Designing a minibinder for ALKBH7

The target is alpha-ketoglutarate-dependent dioxygenase alkB homolog 7, mitochondrial isoform X3.

Target sequence: MNSLIGMMSAIHGYRETERAKWNEENTKIINKVRVKAFPPGKPQLKFVHVLDLAAEGKIKPHVDSIRFCGDIIAGLSLLSDSVMRLTMVNHEEECKHDFFLPRRSLYIMSGIARQKYNHEVLGPEESIFEGKPVPRARRISIICRCEAESECD

Starting binder: NDDDDVLQPLTFGDGTPSFEVINMSDVEFEYPEGEFEYADTGDPDDDDLEVSEEEEEEIIAEVAAELGIENLLELPLTPRFRRAFRKRLRRRR

The predicted pose of the binder on its target:
Amino acid sequence: MNSLIGMMSAIHGYRETERAKWNEENTKIINKVRVKAFPPGKPQLKFVHVLDLAAEGKIKPHVDSIRFCGDIIAGLSLLSDSVMRLTMVNHEEECKHDFFLPRRSLYIMSGIARQKYNHEVLGPEESIFEGKPVPRARRISIICRCEAESECD
Amino acid sequence: NDDDDVLQPLTFGDGTPSFEVINMSDVEFEYPEGEFEYADTGDPDDDDLEVSEEEEEEIIAEVAAELGIENLLELPLTPRFRRAFRKRLRRRR
């Protein structure tokens, strides 16, 4: 693992908040996301993470904490088209997958992609999908997570 | 069924999708504009700080204990963890 200082600068040009209570219209949208992403009965984190990424901002490769976040992550990607890149941990040069995220799309990350891959959102200078530019603007993502599994050891 | 509007699945072995992109074209979310906080408050003067692996592990263990984190193999990248780590590193300098 690289130094913690390097890890601590994974996200640039952003603001964030977390909320559990929303107005009626946002609650309907968040519930739609949760129904699509999580099996019935799966315990979900009540707080929803909102990430406000500036047009020039990017998210560097990282894996969300398995201790504090379960095996399914769902993100509603708004305002901007963007490119999400998944790179296999410890094999980043050899194993790379790019995904186009249109504005108003939902990504759902689970299983091996959640556990063995870093994920990142490309900044404007790198934002290319299948050889074509994907212009960046302000991007807001609404991130719903499930509870981490208890250790019963 | 998850087949609707699936654009670019990533699957492994058994064909179960591990990453999917789904169209949500009719959502109109109201953004919490007044509640955003900047998470990265890094001081440019800290850019060149050197931390040995031993010192880094010591600080990680101290922050994990402070925040009640028991498993050190996968540490969270939360603003609170990052702030606590940076504060302890600065005190050692």

All structures and binding effects here come from computation, not from experiment.

1. What happens when the binder takes F19Y in its second strand and Y31F in a loop? Predicted binding is essentially unchanged, so the starting binder remains the working design. Either ring at 19 lies against target M84, L86, F99, Y107 and M109, and either ring at 31 against target L78, L79 and I140. Both largely hydrophobic patches seem indifferent to a hydroxyl.

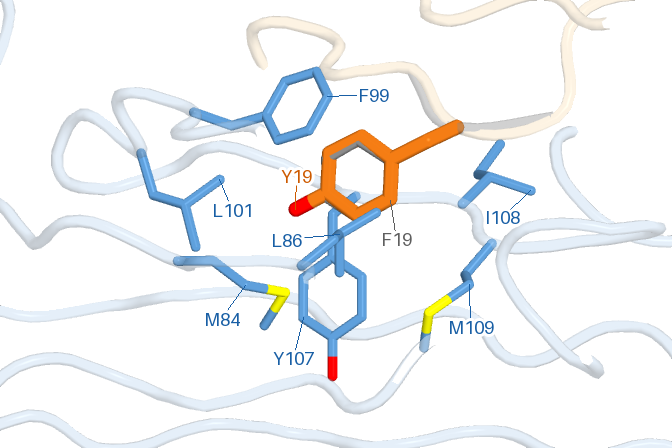
F19Y near target M84, F99 and Y107, with the old side chain gray, the new one orange and target residues blue. The close-ups each come from a single predicted structure, whose polar contacts are dashed; the description keeps to bonds found in a majority of the models.

2. How do the loop replacements E37S and E70D fare? The calculation has no preference, and neither is kept. Position 37 hydrogen-bonds to target E16 backbone to backbone, which serine does equally well. Position 70 has no lasting contact with either side chain.

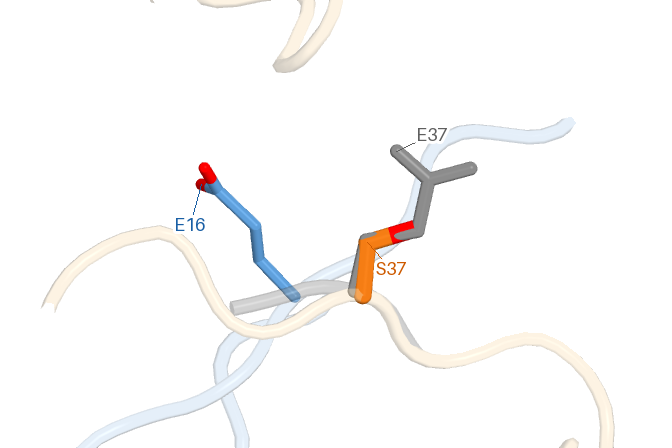
E37S beside target E16.

3. What about E20A in the second strand, S25D in a loop and P79A in the fourth helix? This candidate is about as likely to bind, by the model, and is set aside. Positions 20 and 25 hold target I108 and R104 through backbone hydrogen bonds, which survive. A79 still touches target E16 and adds a backbone bond to it, without evident benefit.

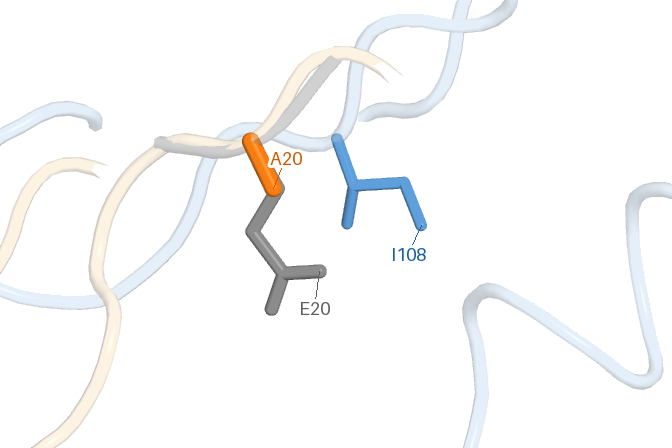
E20A beside target I108.

4. Does E20A behave differently alongside the loop replacements V51I and T78S? Again the calculation is indifferent, and the working design stands. A20 preserves the backbone pairing with target I108. Position 51 loses touch with target I5 while S78 gains a backbone bond to target E18, changes that may cancel or simply matter little.

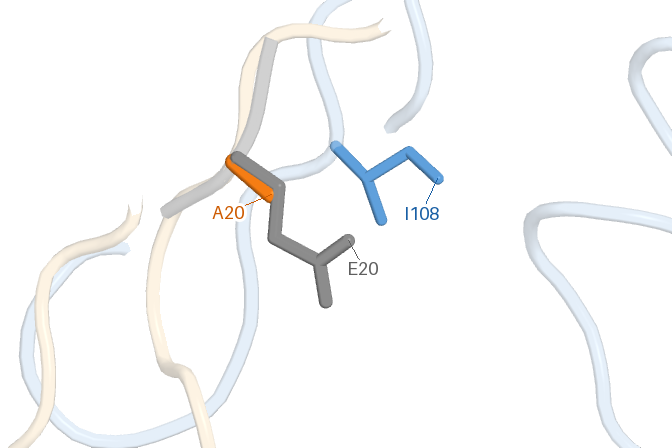
E20A and target I108.

5. What follows from E57D in the second helix and P79V in the fourth? The pair is predicted to improve binding and enters the working design. E57 had no stable partner, whereas the shorter D57 forms a salt bridge with target R67, as binder E56 now does too. Proline at 79 touched target E16; valine also packs against target E18 and bonds to it through the backbone. Either replacement could be responsible.

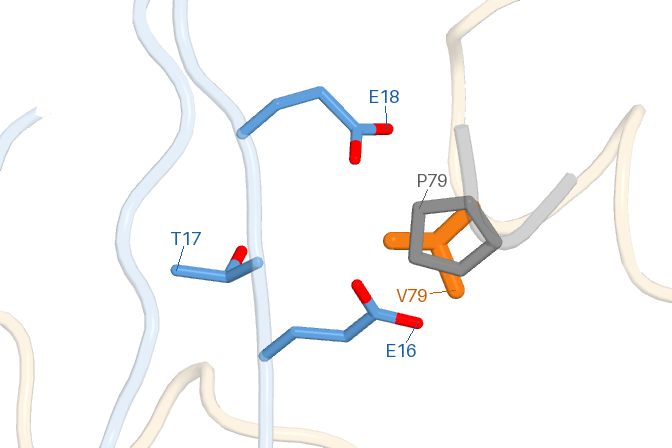
P79V near target E16, T17 and E18, with the old binder laid onto the new pose.

6. How does the binder respond to E35N and L77V in loops, with V79K? It is less likely to bind, by the model, and all three are dropped. N35 loses glutamate's salt bridge with target R19 and its hold on target T17. The smaller V77 no longer rests on target F68. K79 keeps the backbone bond to target E18 but loses valine's packing, so an opposite charge near these glutamates is evidently no guarantee.

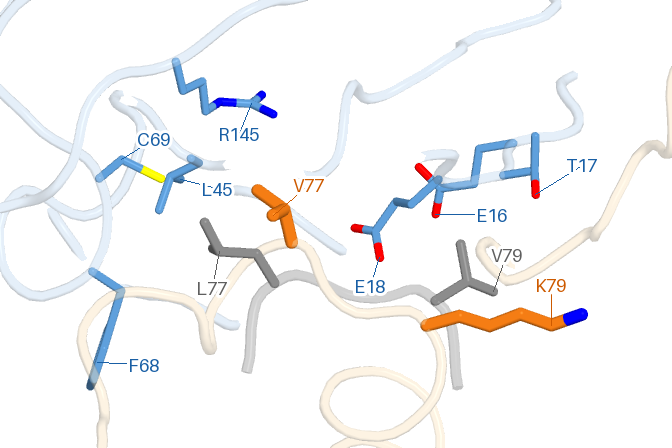
L77V and V79K near target E16, E18, F68 and C69.

7. Next, what of V51P in a loop, with L73K and L75Y in the third helix? This candidate is favored by the calculation and becomes the working design. L75 had no persistent contact, but Y75 reaches target F47, and this aromatic packing plausibly explains the gain. P51 gives up a faint contact with target S3 and I5, and position 73 trades packing on target E147 for a brush with target F68.

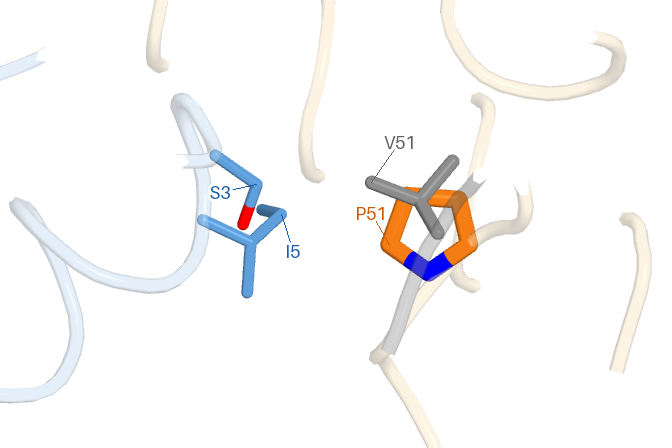
V51P near target S3 and I5.

8. What does F19Y do together with the loop replacements L49I and E50N? Predicted binding holds level, and nothing is carried forward. Y19 again has the same neighbors as phenylalanine. I49 loses a marginal contact with target I5, and N50 turns a glancing contact with target S3 into a hydrogen bond, to no net effect.

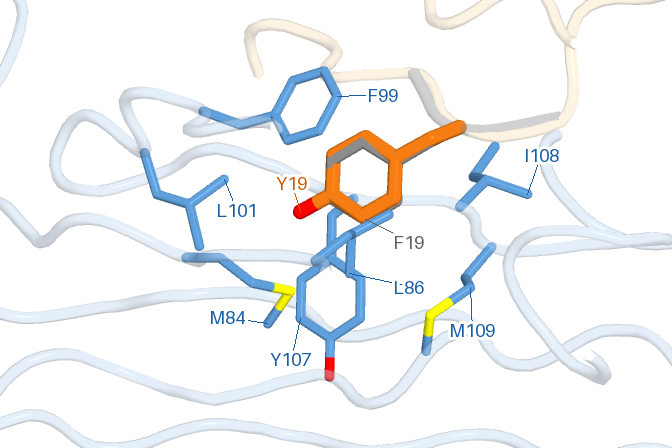
F19Y among target M84, L86, F99, Y107 and M109.

9. Do F12Y and P17H, both in loops, change anything? The candidate is neither favored nor disfavored by the calculation, so it is left behind. Y12 settles against target I112, where F12 has no consistent contact in the working design. Position 17 only grazes target S110, before and after.

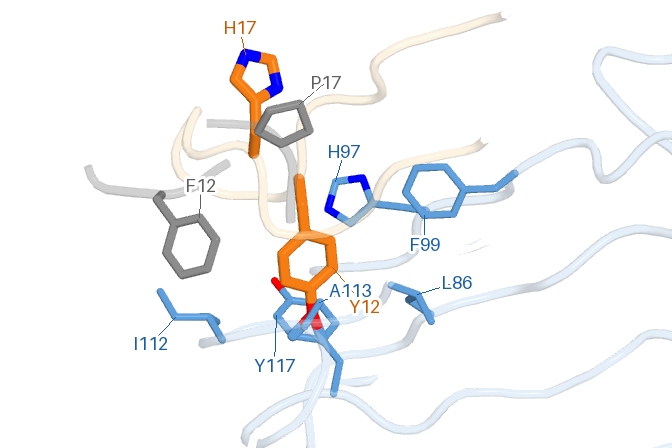
F12Y and P17H near target I112, A113 and Y117, with the old binder superposed on the new pose.

10. And if F19Y is paired with Y75L? Together they are predicted to impair binding and are not kept. Position 19 retains its contacts, while L75 loses the packing on target F47. Since F19Y appeared in two neutral candidates, the missing ring at 75 is the likelier cause.

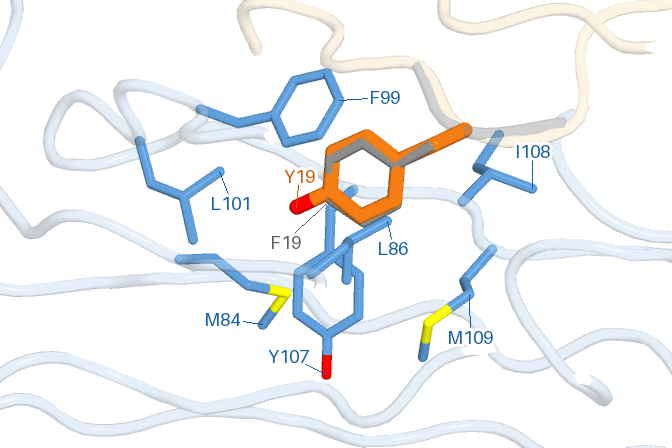
F19Y with target M84, L86, F99, Y107 and M109.

11. What comes of S52T in a loop, I60L in the second helix and P76A in the third? The candidate is more likely to bind, by the model, and takes over as the working design. Position 52 stays clear of the target. L60 and A76 still pack on target F68 but release target L4, which binder L77 now meets, while binder P51 reaches target S3 and I5. This hydrophobic repacking may fit better, though no single replacement can be credited.

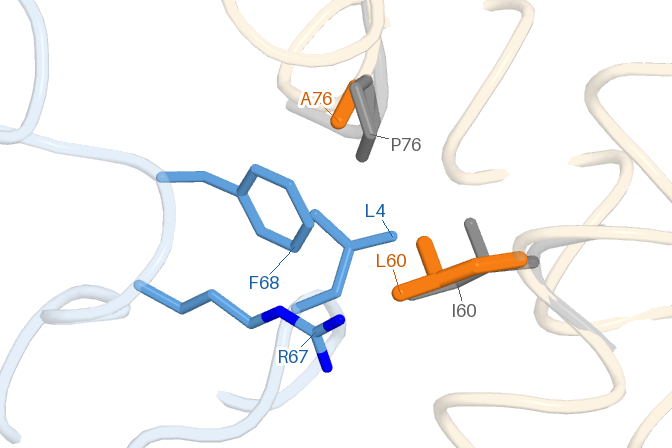
I60L and P76A near target L4, R67 and F68.

12. How do F29Y and E50Y in loops, plus D47L in the first helix, turn out? They are strongly disfavored by the calculation and discarded. F29 nestles among target W22, N26, I29, I30 and I142, but Y29 touches only target E25 and I29, perhaps because this mostly nonpolar pocket cannot accommodate a hydroxyl. L47 forfeits a hydrogen bond to target H12 and a salt bridge with target K60. Y50 exchanges a hydrogen bond to target S3 for packing on target I5 and G6. The blame may be shared.

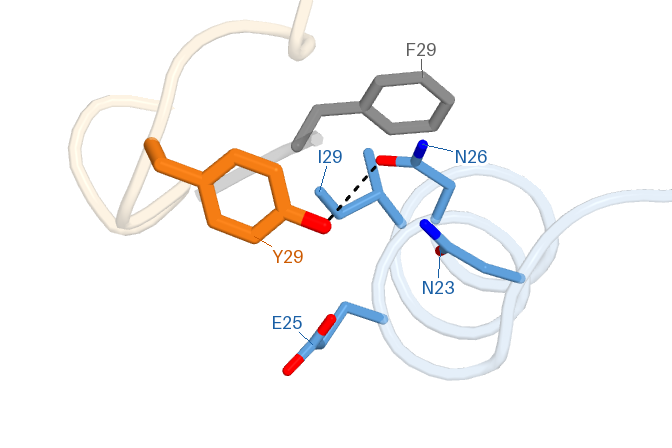
F29Y near target N23, E25, N26 and I29, with the old binder overlaid on the new pose.

13. What is the effect of E20L and T52S, with R82Q in the fourth helix? This set is predicted to impair binding, so the working design stays. L20 keeps its backbone bond to target I108, and position 52 still makes no contact. R82 lies along target L4, M7 and M8 and forms a salt bridge with target E16. The shorter, neutral glutamine retains only target M8, making it the main suspect.

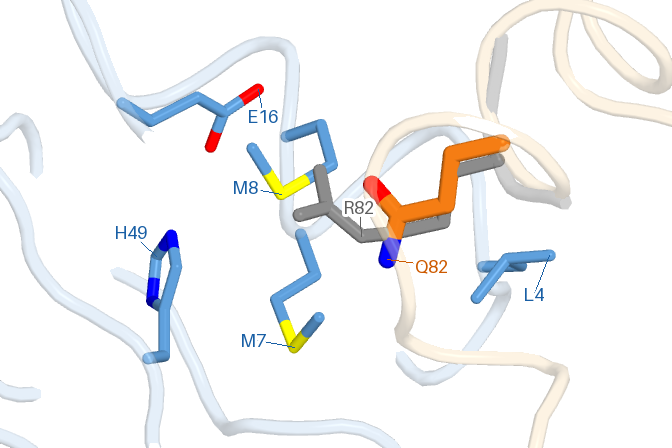
R82Q near target L4, M7, M8 and E16.

14. How about D4S near the binder's N-terminus and E74M in the third helix? The model finds binding about equally likely, and neither is adopted. Position 4 stays off the target. M74 packs on target K46, which glutamate only skimmed, but this added contact brings no evident advantage.

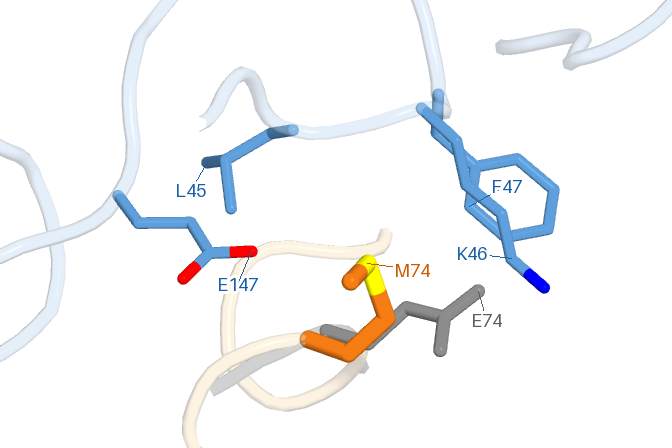
E74M near target L45, K46 and F47.

15. What happens with E20R, E35R and the loop replacement Y38F? Binding becomes less likely, by the model, and the candidate is dropped. R20 adds packing on target I108 and a bond to the backbone of target K36, and F38 adds target E16 to its contact with target R15. However, R35 loses target T17 and puts a positive charge where glutamate paired with target R19. That reversal probably outweighs the gains.

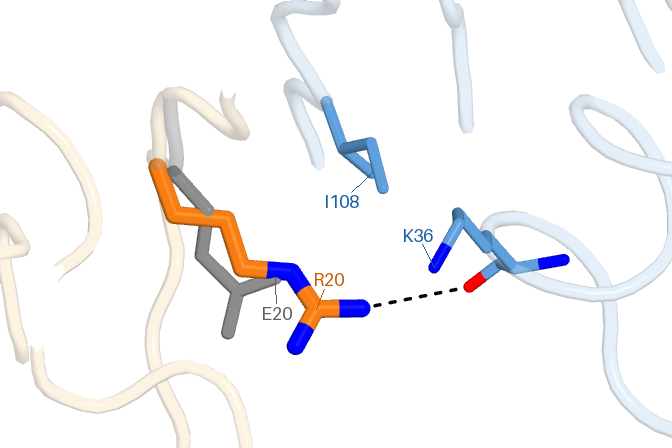
E20R near target K36 and I108.

16. Where do L7E in the first strand and A39M in a loop lead? Predicted binding stays about the same, and the working design is retained. E7 gives up leucine's packing on target P102, while the longer M39 reaches beyond target Y14 to target M8 and E16. The loss and gain may offset each other.

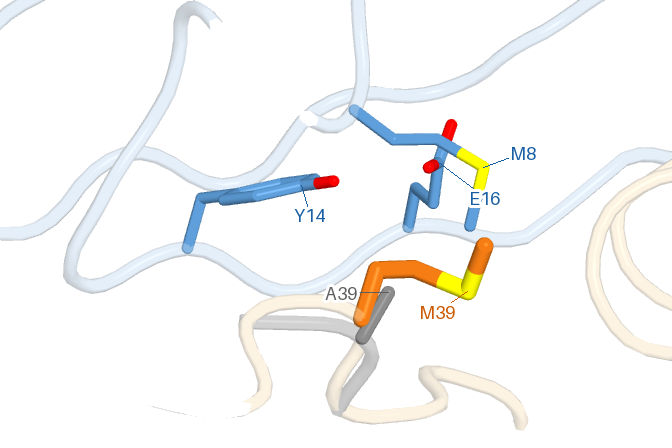
A39M near target M8, Y14 and E16.

17. What results from M24F and F36V in loops, with K73D? The combination is disfavored by the calculation and is not kept. F24 preserves most of methionine's contacts, swapping target K36 for V33. V36 still touches target R15 and T17 but loses target E16, V50 and D52, and binder Y31 leaves target L78 and L79. Position 73 is marginal either way, so lost aromatic packing is a plausible cause.

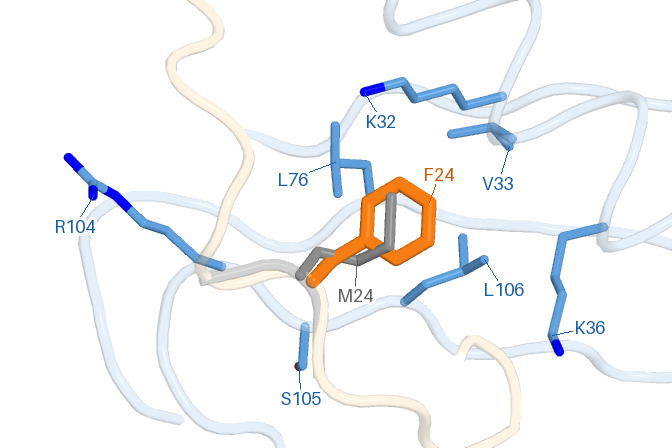
M24F near target K32, V33, K36, L76 and L106.

The best design is candidate 11, which carries V51P, S52T, E57D, I60L, L73K, L75Y, P76A and P79V. It has a confidently modelled interface and is far more likely to bind than the starting binder, by the model.

Final binder: NDDDDVLQPLTFGDGTPSFEVINMSDVEFEYPEGEFEYADTGDPDDDDLEPTEEEEDEILAEVAAELGIENLKEYALTVRFRRAFRKRLRRRR

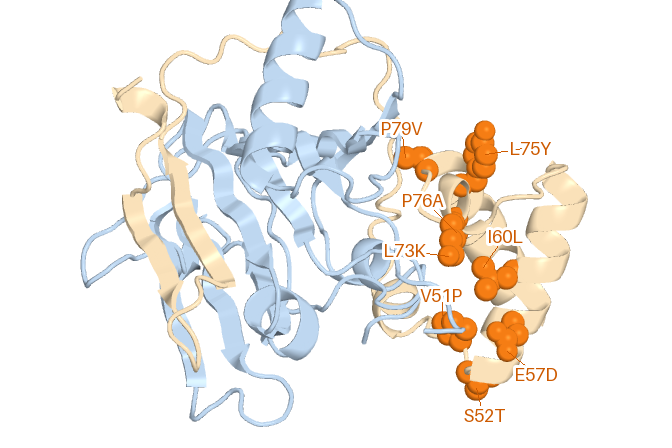
The final complex, with the target pale blue, the binder pale orange and side chains that differ from the start as orange spheres.

What does this target want from a binder? With the caution that replacements were always tested in groups, the predictions favor a strand around binder positions 18 to 22 whose backbone pairs with target L106, I108 and S110. They favor aromatic rings at binder 19 and 31, where phenylalanine and tyrosine both serve, phenylalanine at 29 and 36, and tyrosine at 75 against target F47. Nonpolar side chains suit binder 60, 76 and 77 around target F68, and valine suits 79.

The favored charges are complementary: acids at binder 35, 47, 56 and 57 facing target R19, K60 and R67, and arginine at binder 82 facing target E16. The calculation argues against candidates that break these pairs, shrink binder 36, 75 or 77, put lysine at 79 or add a hydroxyl at 29. Extra contacts alone, as at binder 12 and 74, bring no predicted gain.